Designing an antibody Fv against a TRAM domain-containing protein

The target is a TRAM domain-containing protein from an Armatimonadota bacterium.

Target sequence: MSYTTLNYSKGDEIDVKIDRPGLGMDEGIAHLDDNTMVVVVGAGDRVGETVHAVITGRLQTSLGDSFMASLKP

Starting Fv, numbered sequentially along each chain: VH: QVQLQQSGAELVRPGTSVKVSCKASGYTDTYLIIEWIKQRPGQGLEWIGVIRSSKNKTNYNEKFRVKATLTADKSSSTAYMQLSSLTSDDSAVYFCARGSSEYWGQGTLVTVSA VL: DIVMTQAAPSVPVTPGESVSISCRSSKSTYNPEFGDSVFWFLQRPGQSPQVLIYRVSILESGVPDRFSGSGSGTAFTLRISRVEAEDVGVYYCMQISKGLKTFGSGTRLEIK

The predicted pose of the binder on its target:
Amino acid sequence: MSYTTLNYSKGDEIDVKIDRPGLGMDEGIAHLDDNTMVVVVGAGDRVGETVHAVITGRLQTSLGDSFMASLKP
Amino acid sequence: QVQLQQSGAELVRPGTSVKVSCKASGYTDTYLIIEWIKQRPGQGLEWIGVIRSSKNKTNYNEKFRVKATLTADKSSSTAYMQLSSLTSDDSAVYFCARGSSEYWGQGTLVTVSA
Amino acid sequence: DIVMTQAAPSVPVTPGESVSISCRSSKSTYNPEFGDSVFWFLQRPGQSPQVLIYRVSILESGVPDRFSGSGSGTAFTLRISRVEAEDVGVYYCMQISKGLKTFGSGTRLEIK
């Protein structure tokens, strides 16, 4: 946490590699350079791919802050 | 933009089978993670299951595991749901939805009538 | 395995008023890694459902900010301030657990 900076806002575009599927088959899990988790909606079939996505919000959990994003076609 | 176009209404007899299609189109290559949802007249939504066409991988609501069979054809960007051993309880509108459930098809009415 | 219950099958409202729609799960929906994966949908008369809210509180693009979501664990709420005629329809909660999705029973919003 000490090196994590949550500099992203809703609407920001990112390029991230999908590391694994999420809770739903339609979600993919990625990580930013600072290891912040991003849940990418629409990227469930893209494991191993780098995708372009748009931040849609923040997700706060007991394990830390994360982002939601949508796959940009 | 992503669009889901479903096959037309079906009038079928009890004990038979029906196959509903959901064709995806958009500005990119077909992204075929397609979910299926049942809605009986005047009733709520029931999730049937999901298919990932690239690997024909499915996950079903256990209630529908025997009733419904999900398949897909990546080359035609089309997902299918087959309903077997039809009864009047299967009369419903069936929706397909893509990805994060932000794109829904128009629904297919299935009527099971003697 | 998780049942989502919306105790009110319908809620009457006067245009311009605020309304809250409740959804309860039979088990906690909380996941330490992902939080509560509860979503809200609207189905207007004669239309397909549309997503309003992702993961408890994140609005879908184009959804007015008079819609908001809250809750955790087993109790979730959709709030609509300054209800408009276009808000008429049936509201469904939904949860994701282990790749399976379960819709709530639905709450019909009606204009008095």

All structures and outcomes described here are computed, and none has been measured.

The first variant carries light-chain Phe34Glu/Ile58Phe. Predicted affinity is much higher, and it becomes the current lead. The starting Fv has no reliable binding orientation, whereas this one settles onto the target. Glu34, in CDR-L1, lies against target Gly22, Leu23 and Ile29 and hydrogen-bonds to the Leu23 backbone, despite the like charge of target Glu27 nearby. Phe58, in CDR-L2, covers target Gly57, Arg58, Leu59 and Met68. A polar anchor and a broad aromatic surface may both help to fix the orientation.

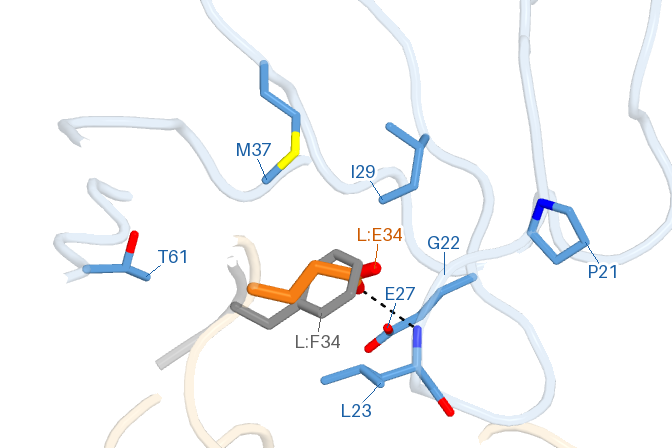
Light-chain Phe34Glu near target Gly22, Leu23, Glu27 and Ile29, with the old side chain gray, the new one orange and target residues blue. These views use one predicted model apiece and draw its polar contacts as dashes; only those that persist from model to model count as bonds in the text.

Heavy-chain Ser100Tyr with light-chain Glu33Met/Ser37Met gives a large predicted loss and is dropped. The model no longer places the Fv with confidence. In the lead, Glu33 forms a salt bridge with target Arg20, which methionine cannot do. The two serines, one against target Leu23 and the heavy-chain one grazing Asp26 and Val41, also give way to bulkier residues, so crowding may contribute.

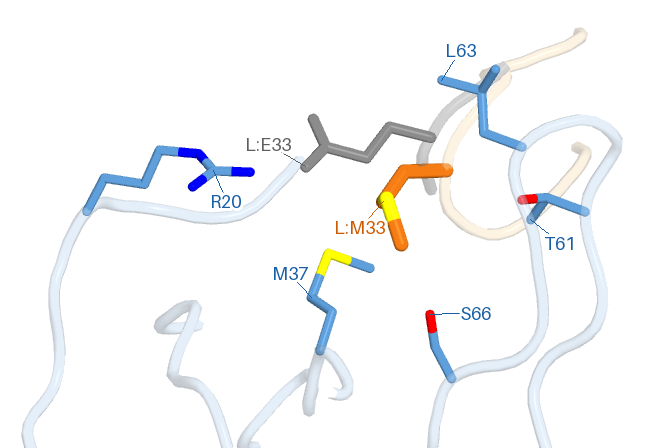
Light-chain Glu33Met, overlaid on the earlier pose, near target Arg20, Met37 and Thr61.

Heavy-chain Ser54Lys with light-chain Asn31His/Lys98Gln/Leu100Thr is predicted to strengthen binding, and all four mutations are kept. Ser54, in CDR-H2, only brushes target Asp45. The longer, positive lysine lies along that residue, hydrogen-bonds to its backbone and forms a salt bridge with target Glu49, making it the likeliest contributor. His31 retains the contact with target Leu23, while Gln98 and Thr100 contact little or nothing.

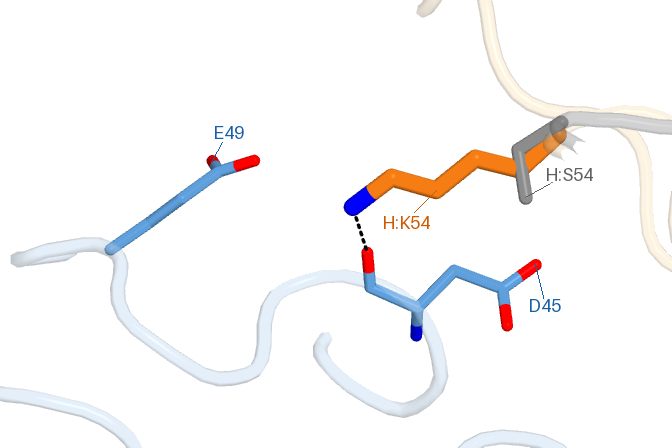
Heavy-chain Ser54Lys beside target Asp45 and Glu49.

With light-chain Ser37Arg/Arg55Ser/Phe58Tyr, predicted affinity is far lower, and the lead stands. Arg55 pairs with target Glu27 and rests against Leu23, Val39 and Met68, all of which serine gives up. Tyr58 loses target Gly57 and Met68. The new Arg37 takes over the salt bridge to Glu27, which suggests that supplying the charge from elsewhere cannot make up for the lost packing.

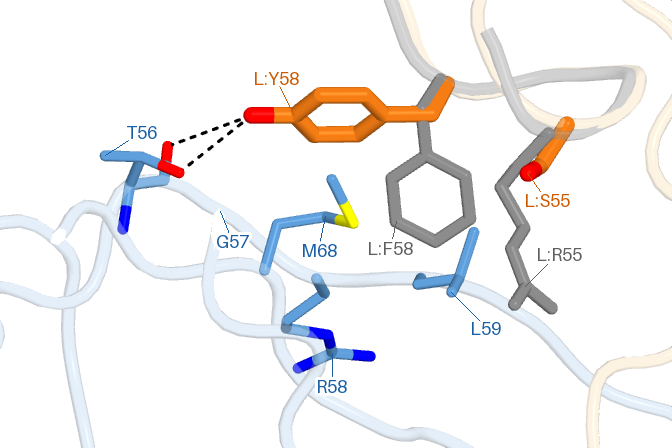
Light-chain Phe58Tyr and Arg55Ser near target Gly57, Arg58, Leu59 and Met68, with the old binder overlaid on the new pose.

Heavy-chain Lys54His with light-chain Arg55Tyr is predicted to weaken binding greatly and is set aside. His54 hydrogen-bonds to target Asp45 but loses the salt bridge to Glu49. Tyr55 likewise offers target Glu27 only a hydrogen bond and packing. These acidic sites appear to prefer fully charged partners.

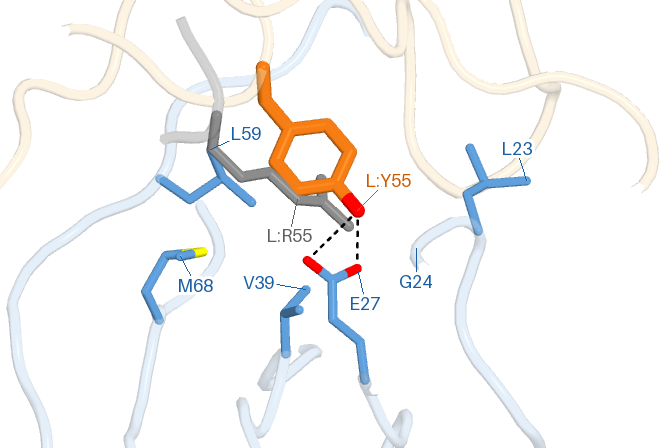
Light-chain Arg55Tyr among target Leu23, Glu27, Val39, Leu59 and Met68.

Heavy-chain Tyr31Lys with light-chain Arg55His produces a predicted loss, leaving the lead unchanged. Tyr31 lies across target Asp45 and Arg46 and hydrogen-bonds to Glu49. Lysine gains a salt bridge to Glu49 but brings its charge close to Arg46, which may cancel the benefit. His55 reduces the salt bridge with target Glu27 to a hydrogen bond and leaves Leu23 and Val39.

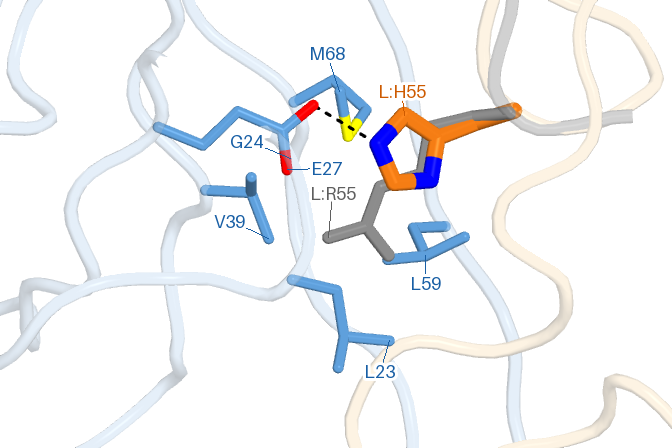
Light-chain Arg55His near target Leu23, Glu27, Val39 and Met68.

Predicted affinity is higher with heavy-chain Thr28Asp/Asp29Ala and light-chain Lys101Gly, and this variant becomes the current lead. The direct contacts do not explain it: Asp28 has no lasting partner, Ala29 gives up a salt bridge with target Arg46, and Gly101 scarcely reaches target Met25, which the lysine touched. However, heavy-chain Val50 and light-chain Ile96 now close against Met25, and light-chain Pro32 gains a backbone hydrogen bond with target Leu63. Removing the lysine may let Met25 sit better between the chains.

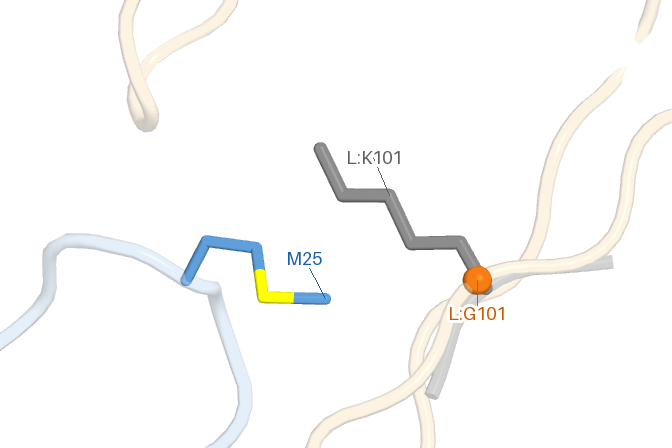
Light-chain Lys101Gly beside target Met25.

Heavy-chain Ala29Ser/Asn56Gly with light-chain Glu34Leu/Phe58Ile lowers predicted affinity and is not retained. Neither heavy-chain position engages the target. Leu34 preserves packing against target Leu23, Ile29 and Met37 and removes the like charge near Glu27, but it cannot hydrogen-bond to the Leu23 backbone. Ile58 keeps target Met68 and loses Gly57. The hydrogen bond, the aromatic ring or both probably matter.

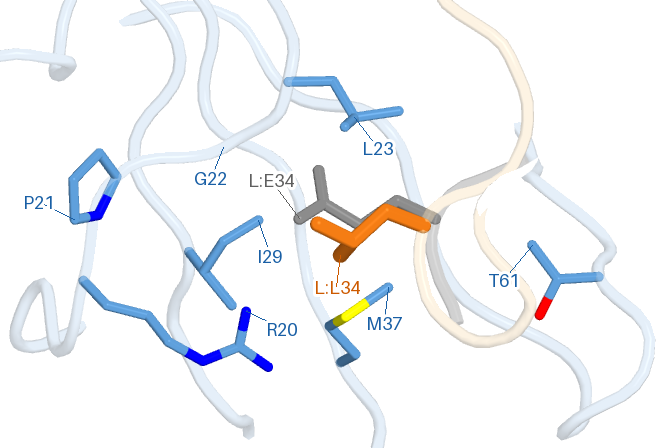
Light-chain Glu34Leu among target Gly22, Leu23, Ile29 and Met37.

Light-chain Gly35Asn/Asp36Val/Ile96Trp/Gly99Tyr is predicted to weaken binding, so the lead is unchanged. Asn35 and Trp96 add hydrogen bonds to the backbones of target Gln60 and Leu23, respectively, while Val36 and Tyr99 contribute little contact. Meanwhile heavy-chain Trp47 and Val50 lose target Met25, and heavy-chain Ile33 loses Asp45. The added bulk may push the target away from the heavy chain.

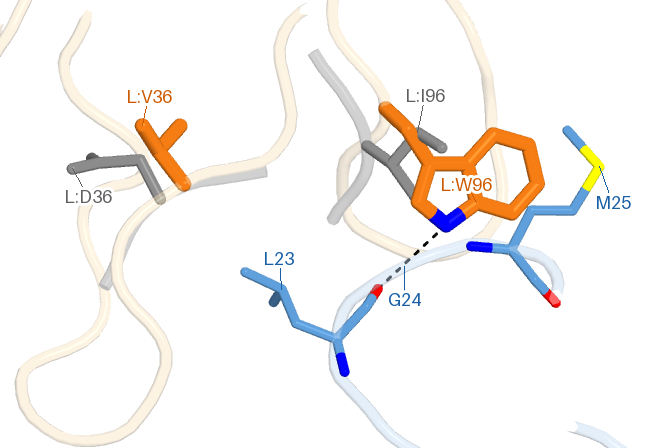
Light-chain Ile96Trp and Asp36Val near target Leu23, Gly24 and Met25.

A large predicted loss follows from light-chain Ser37Val/Phe58Asn/Ile96Thr, which is discarded. Val37 touches target Leu23 as serine does. Asn58, however, gives up the ring's packing on target Gly57 and Met68, and Thr96 trades packing on Gly24 and Met25 for a hydrogen bond to the Leu23 backbone. Small polar residues seem poor substitutes at these nonpolar surfaces.

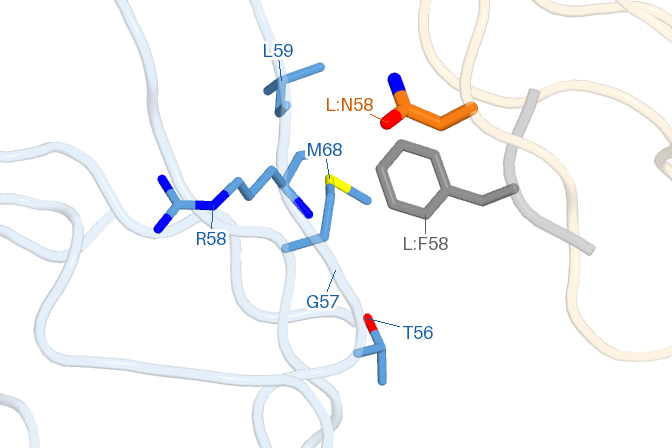
Light-chain Phe58Asn near target Gly57, Arg58, Leu59 and Met68.

For heavy-chain Ser100Asp with light-chain Ser37Pro/Ile96Arg/Gly101Tyr, predicted affinity is lower, and the lead stays. Asp100 hydrogen-bonds to the backbones of target Met25 and Asp26, Tyr101 engages Met25, and Pro37 keeps Leu23. Yet Asp100 sits near the like charge of target Glu27, and Arg96 hardly touches Gly24 and Met25, where isoleucine packs. Repulsion and lost packing may outweigh the new bonds.

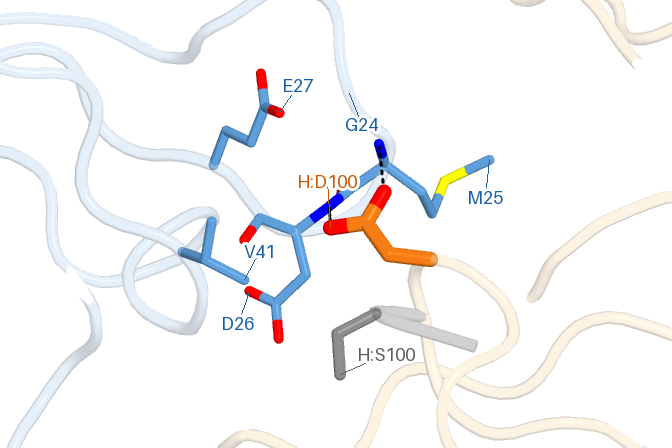
Heavy-chain Ser100Asp near target Met25, Asp26 and Glu27.

Light-chain Gly99Arg/Thr100Val leaves predicted affinity essentially unchanged and is not adopted. Arg99 adds a hydrogen bond to the backbone of target Gly22, and Val100, like threonine, only skims Met25. A hydrogen bond at the rim of an interface often earns little, because water can satisfy the same groups.

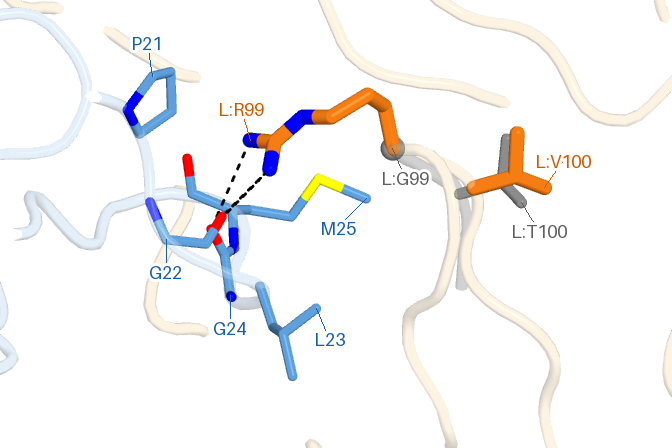
Light-chain Gly99Arg and Thr100Val near target Gly22 and Met25.

Light-chain Pro32Leu/Glu34Lys/Ser37Gly/Gly99Thr sharply lowers predicted affinity and is dropped. Leu32 still touches target Leu63 but loses the backbone hydrogen bonds that Pro32 makes with Thr61, Ser62 and Leu63, perhaps because proline's rigidity shapes the loop. Lys34 bonds to the backbone of target Pro21 instead of Leu23 and leaves Ile29 and Met37. Gly37 loosens the contact with Leu23, and Thr99 stays marginal. Much of the CDR-L1 grip is thus altered at once.

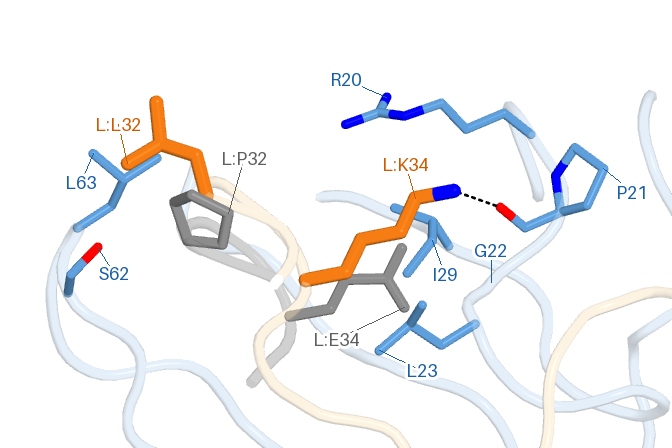
Light-chain Glu34Lys and Pro32Leu near target Pro21, Leu23, Ile29, Ser62 and Leu63.

Heavy-chain Asn56Asp/Thr58Ala/Glu102Gln makes no appreciable difference to predicted affinity, and the lead is retained. None of these positions holds a lasting contact before or after mutation. Nearby, heavy-chain Lys55 gains a salt bridge with target Asp45 while Lys54 loses its hydrogen bond to that residue's backbone, changes that may offset each other.

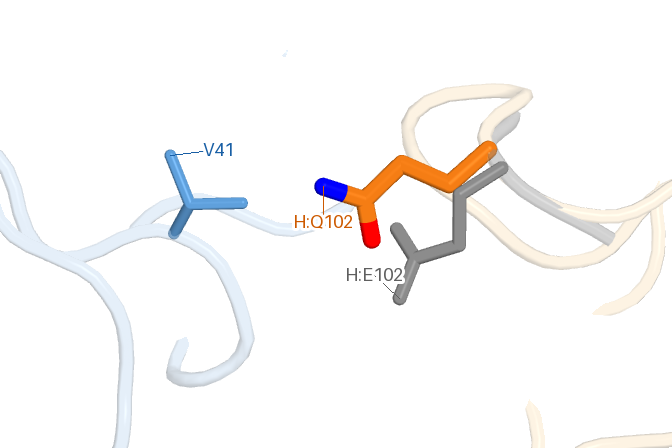
Heavy-chain Glu102Gln near target Val41.

With heavy-chain Asn56Asp and light-chain Ser37Val, predicted affinity holds about level, so neither is adopted here. Asp56 stays clear of the target, and Val37 meets target Leu23 as serine does. Valine therefore appears tolerated and is unlikely to explain the large predicted loss seen when it accompanied Phe58Asn/Ile96Thr.

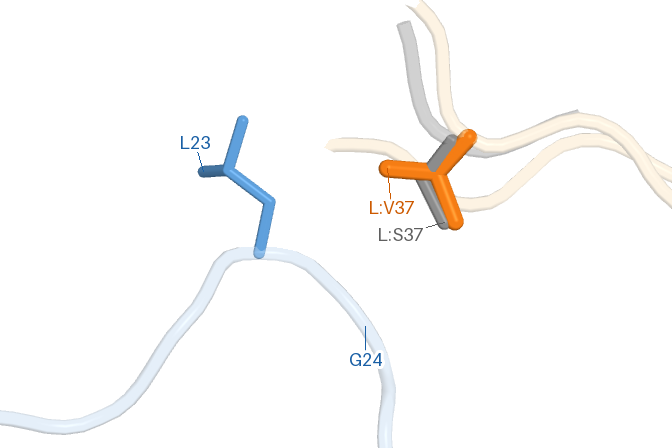
Light-chain Ser37Val beside target Leu23 and Gly24.

Heavy-chain Lys55Ser with light-chain Thr29Met/Ser37Val gives a predicted gain and becomes the current lead. Val37 now covers target Gly24 as well as Leu23, and light-chain Glu34 forms a salt bridge with target Arg20. That bridge also appears in the preceding variant, where valine brings no predicted gain, and neither Ser55 nor Met29 has a lasting target contact. The contacts do not clearly account for this result.

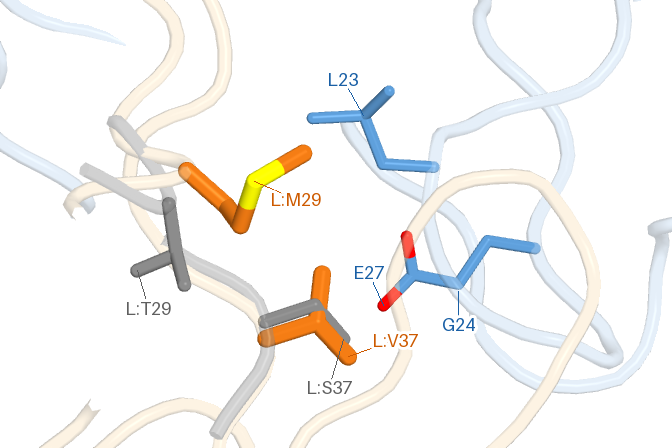
Light-chain Ser37Val and Thr29Met, shown with target Leu23, Gly24 and Glu27.

Heavy-chain Gly99Tyr with light-chain Tyr30Gln/Pro32Met/Arg55Tyr is predicted to weaken binding markedly and is discarded. Tyr99 adds packing along target Met25, Asp26 and Glu27 and a hydrogen bond to Glu27. Against this, Gln30 and Met32 both lose hydrogen bonds to target Ser62, and Tyr55 forfeits the salt bridge with Glu27. The new aromatic contact apparently cannot compensate.

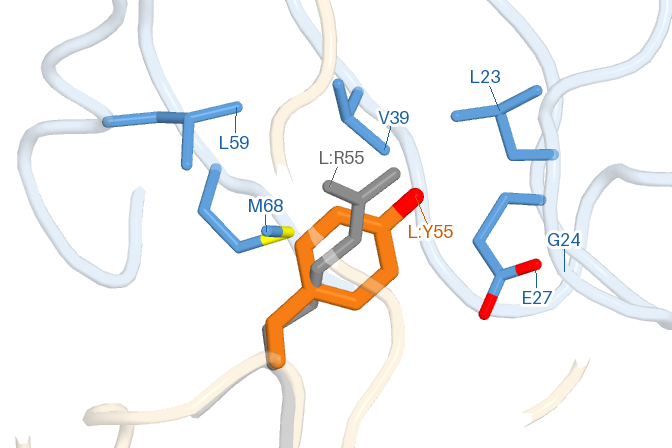
Light-chain Arg55Tyr near target Glu27 and Met68.

Predicted affinity is much lower with heavy-chain Tyr31His and light-chain Pro32Leu/Arg55Tyr, and the lead stands. His31 preserves most of the tyrosine's contacts, including the hydrogen bond to target Glu49. Leu32 loses the backbone hydrogen bonds to target Ser62 and Leu63, and Tyr55 again lacks the salt bridge to Glu27. The light-chain mutations are therefore the likelier causes.

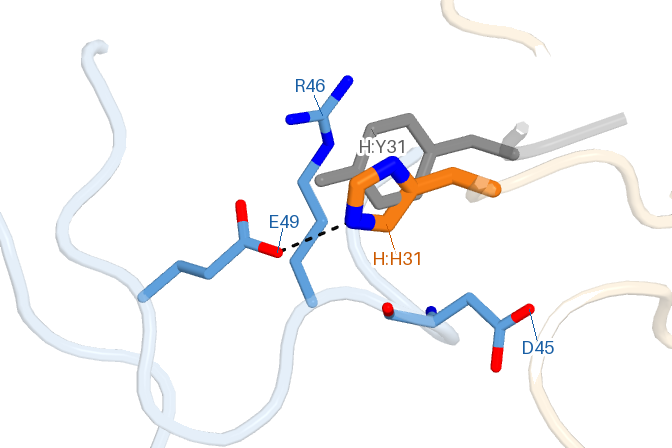
Heavy-chain Tyr31His beside target Asp45, Arg46 and Glu49.

The best design overall has a confidently modelled interface and a far higher predicted affinity than the starting Fv. It carries heavy-chain Thr28Asp/Asp29Ala/Ser54Lys/Lys55Ser and light-chain Thr29Met/Asn31His/Phe34Glu/Ser37Val/Ile58Phe/Lys98Gln/Leu100Thr/Lys101Gly.

Final sequence: VH: QVQLQQSGAELVRPGTSVKVSCKASGYDATYLIIEWIKQRPGQGLEWIGVIRSKSNKTNYNEKFRVKATLTADKSSSTAYMQLSSLTSDDSAVYFCARGSSEYWGQGTLVTVSA VL: DIVMTQAAPSVPVTPGESVSISCRSSKSMYHPEEGDVVFWFLQRPGQSPQVLIYRVSFLESGVPDRFSGSGSGTAFTLRISRVEAEDVGVYYCMQISQGTGTFGSGTRLEIK

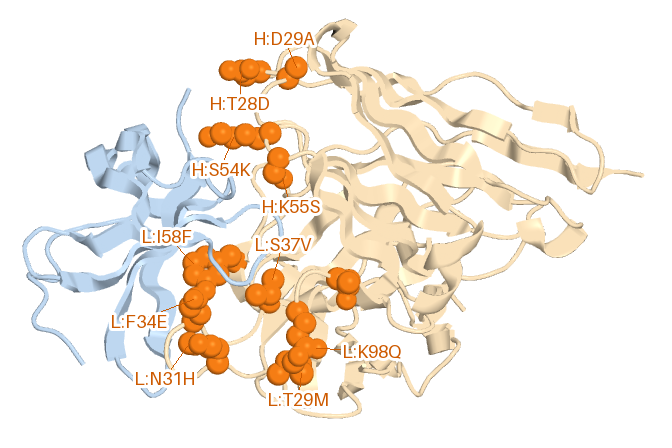
The final complex, with the target pale blue, the binder pale orange and side chains that differ from the start as orange spheres.

Against this target, the predictions favor a light chain that grips the loop around Leu23 and the neighboring strands. Light-chain Glu33 and Glu34 complement target Arg20, with Glu34 also bonding to the Leu23 backbone, while Tyr30 and Pro32 hold the target's Thr61 to Leu63 segment. Light-chain Arg55 pairs with target Glu27, and Phe58 covers Gly57 and Met68. Every variant replacing Pro32, Glu34, Arg55 or Phe58 shows a predicted loss, although none changes one of them alone. At light-chain position 37, a compact serine or valine suits target Leu23.

The predictions also favor enclosing target Met25 with medium-sized nonpolar residues, light-chain Ile96 and heavy-chain Val50, with glycine at light-chain position 101. The target's Asp45 and Glu49 are best matched by heavy-chain Arg52 and Lys54, alongside a neutral Tyr31 next to target Arg46. They disfavor replacing salt bridges with neutral hydrogen bonds, adding like charges beside target Glu27 or Arg46, crowding Met25, and giving up nonpolar packing for extra polar contacts.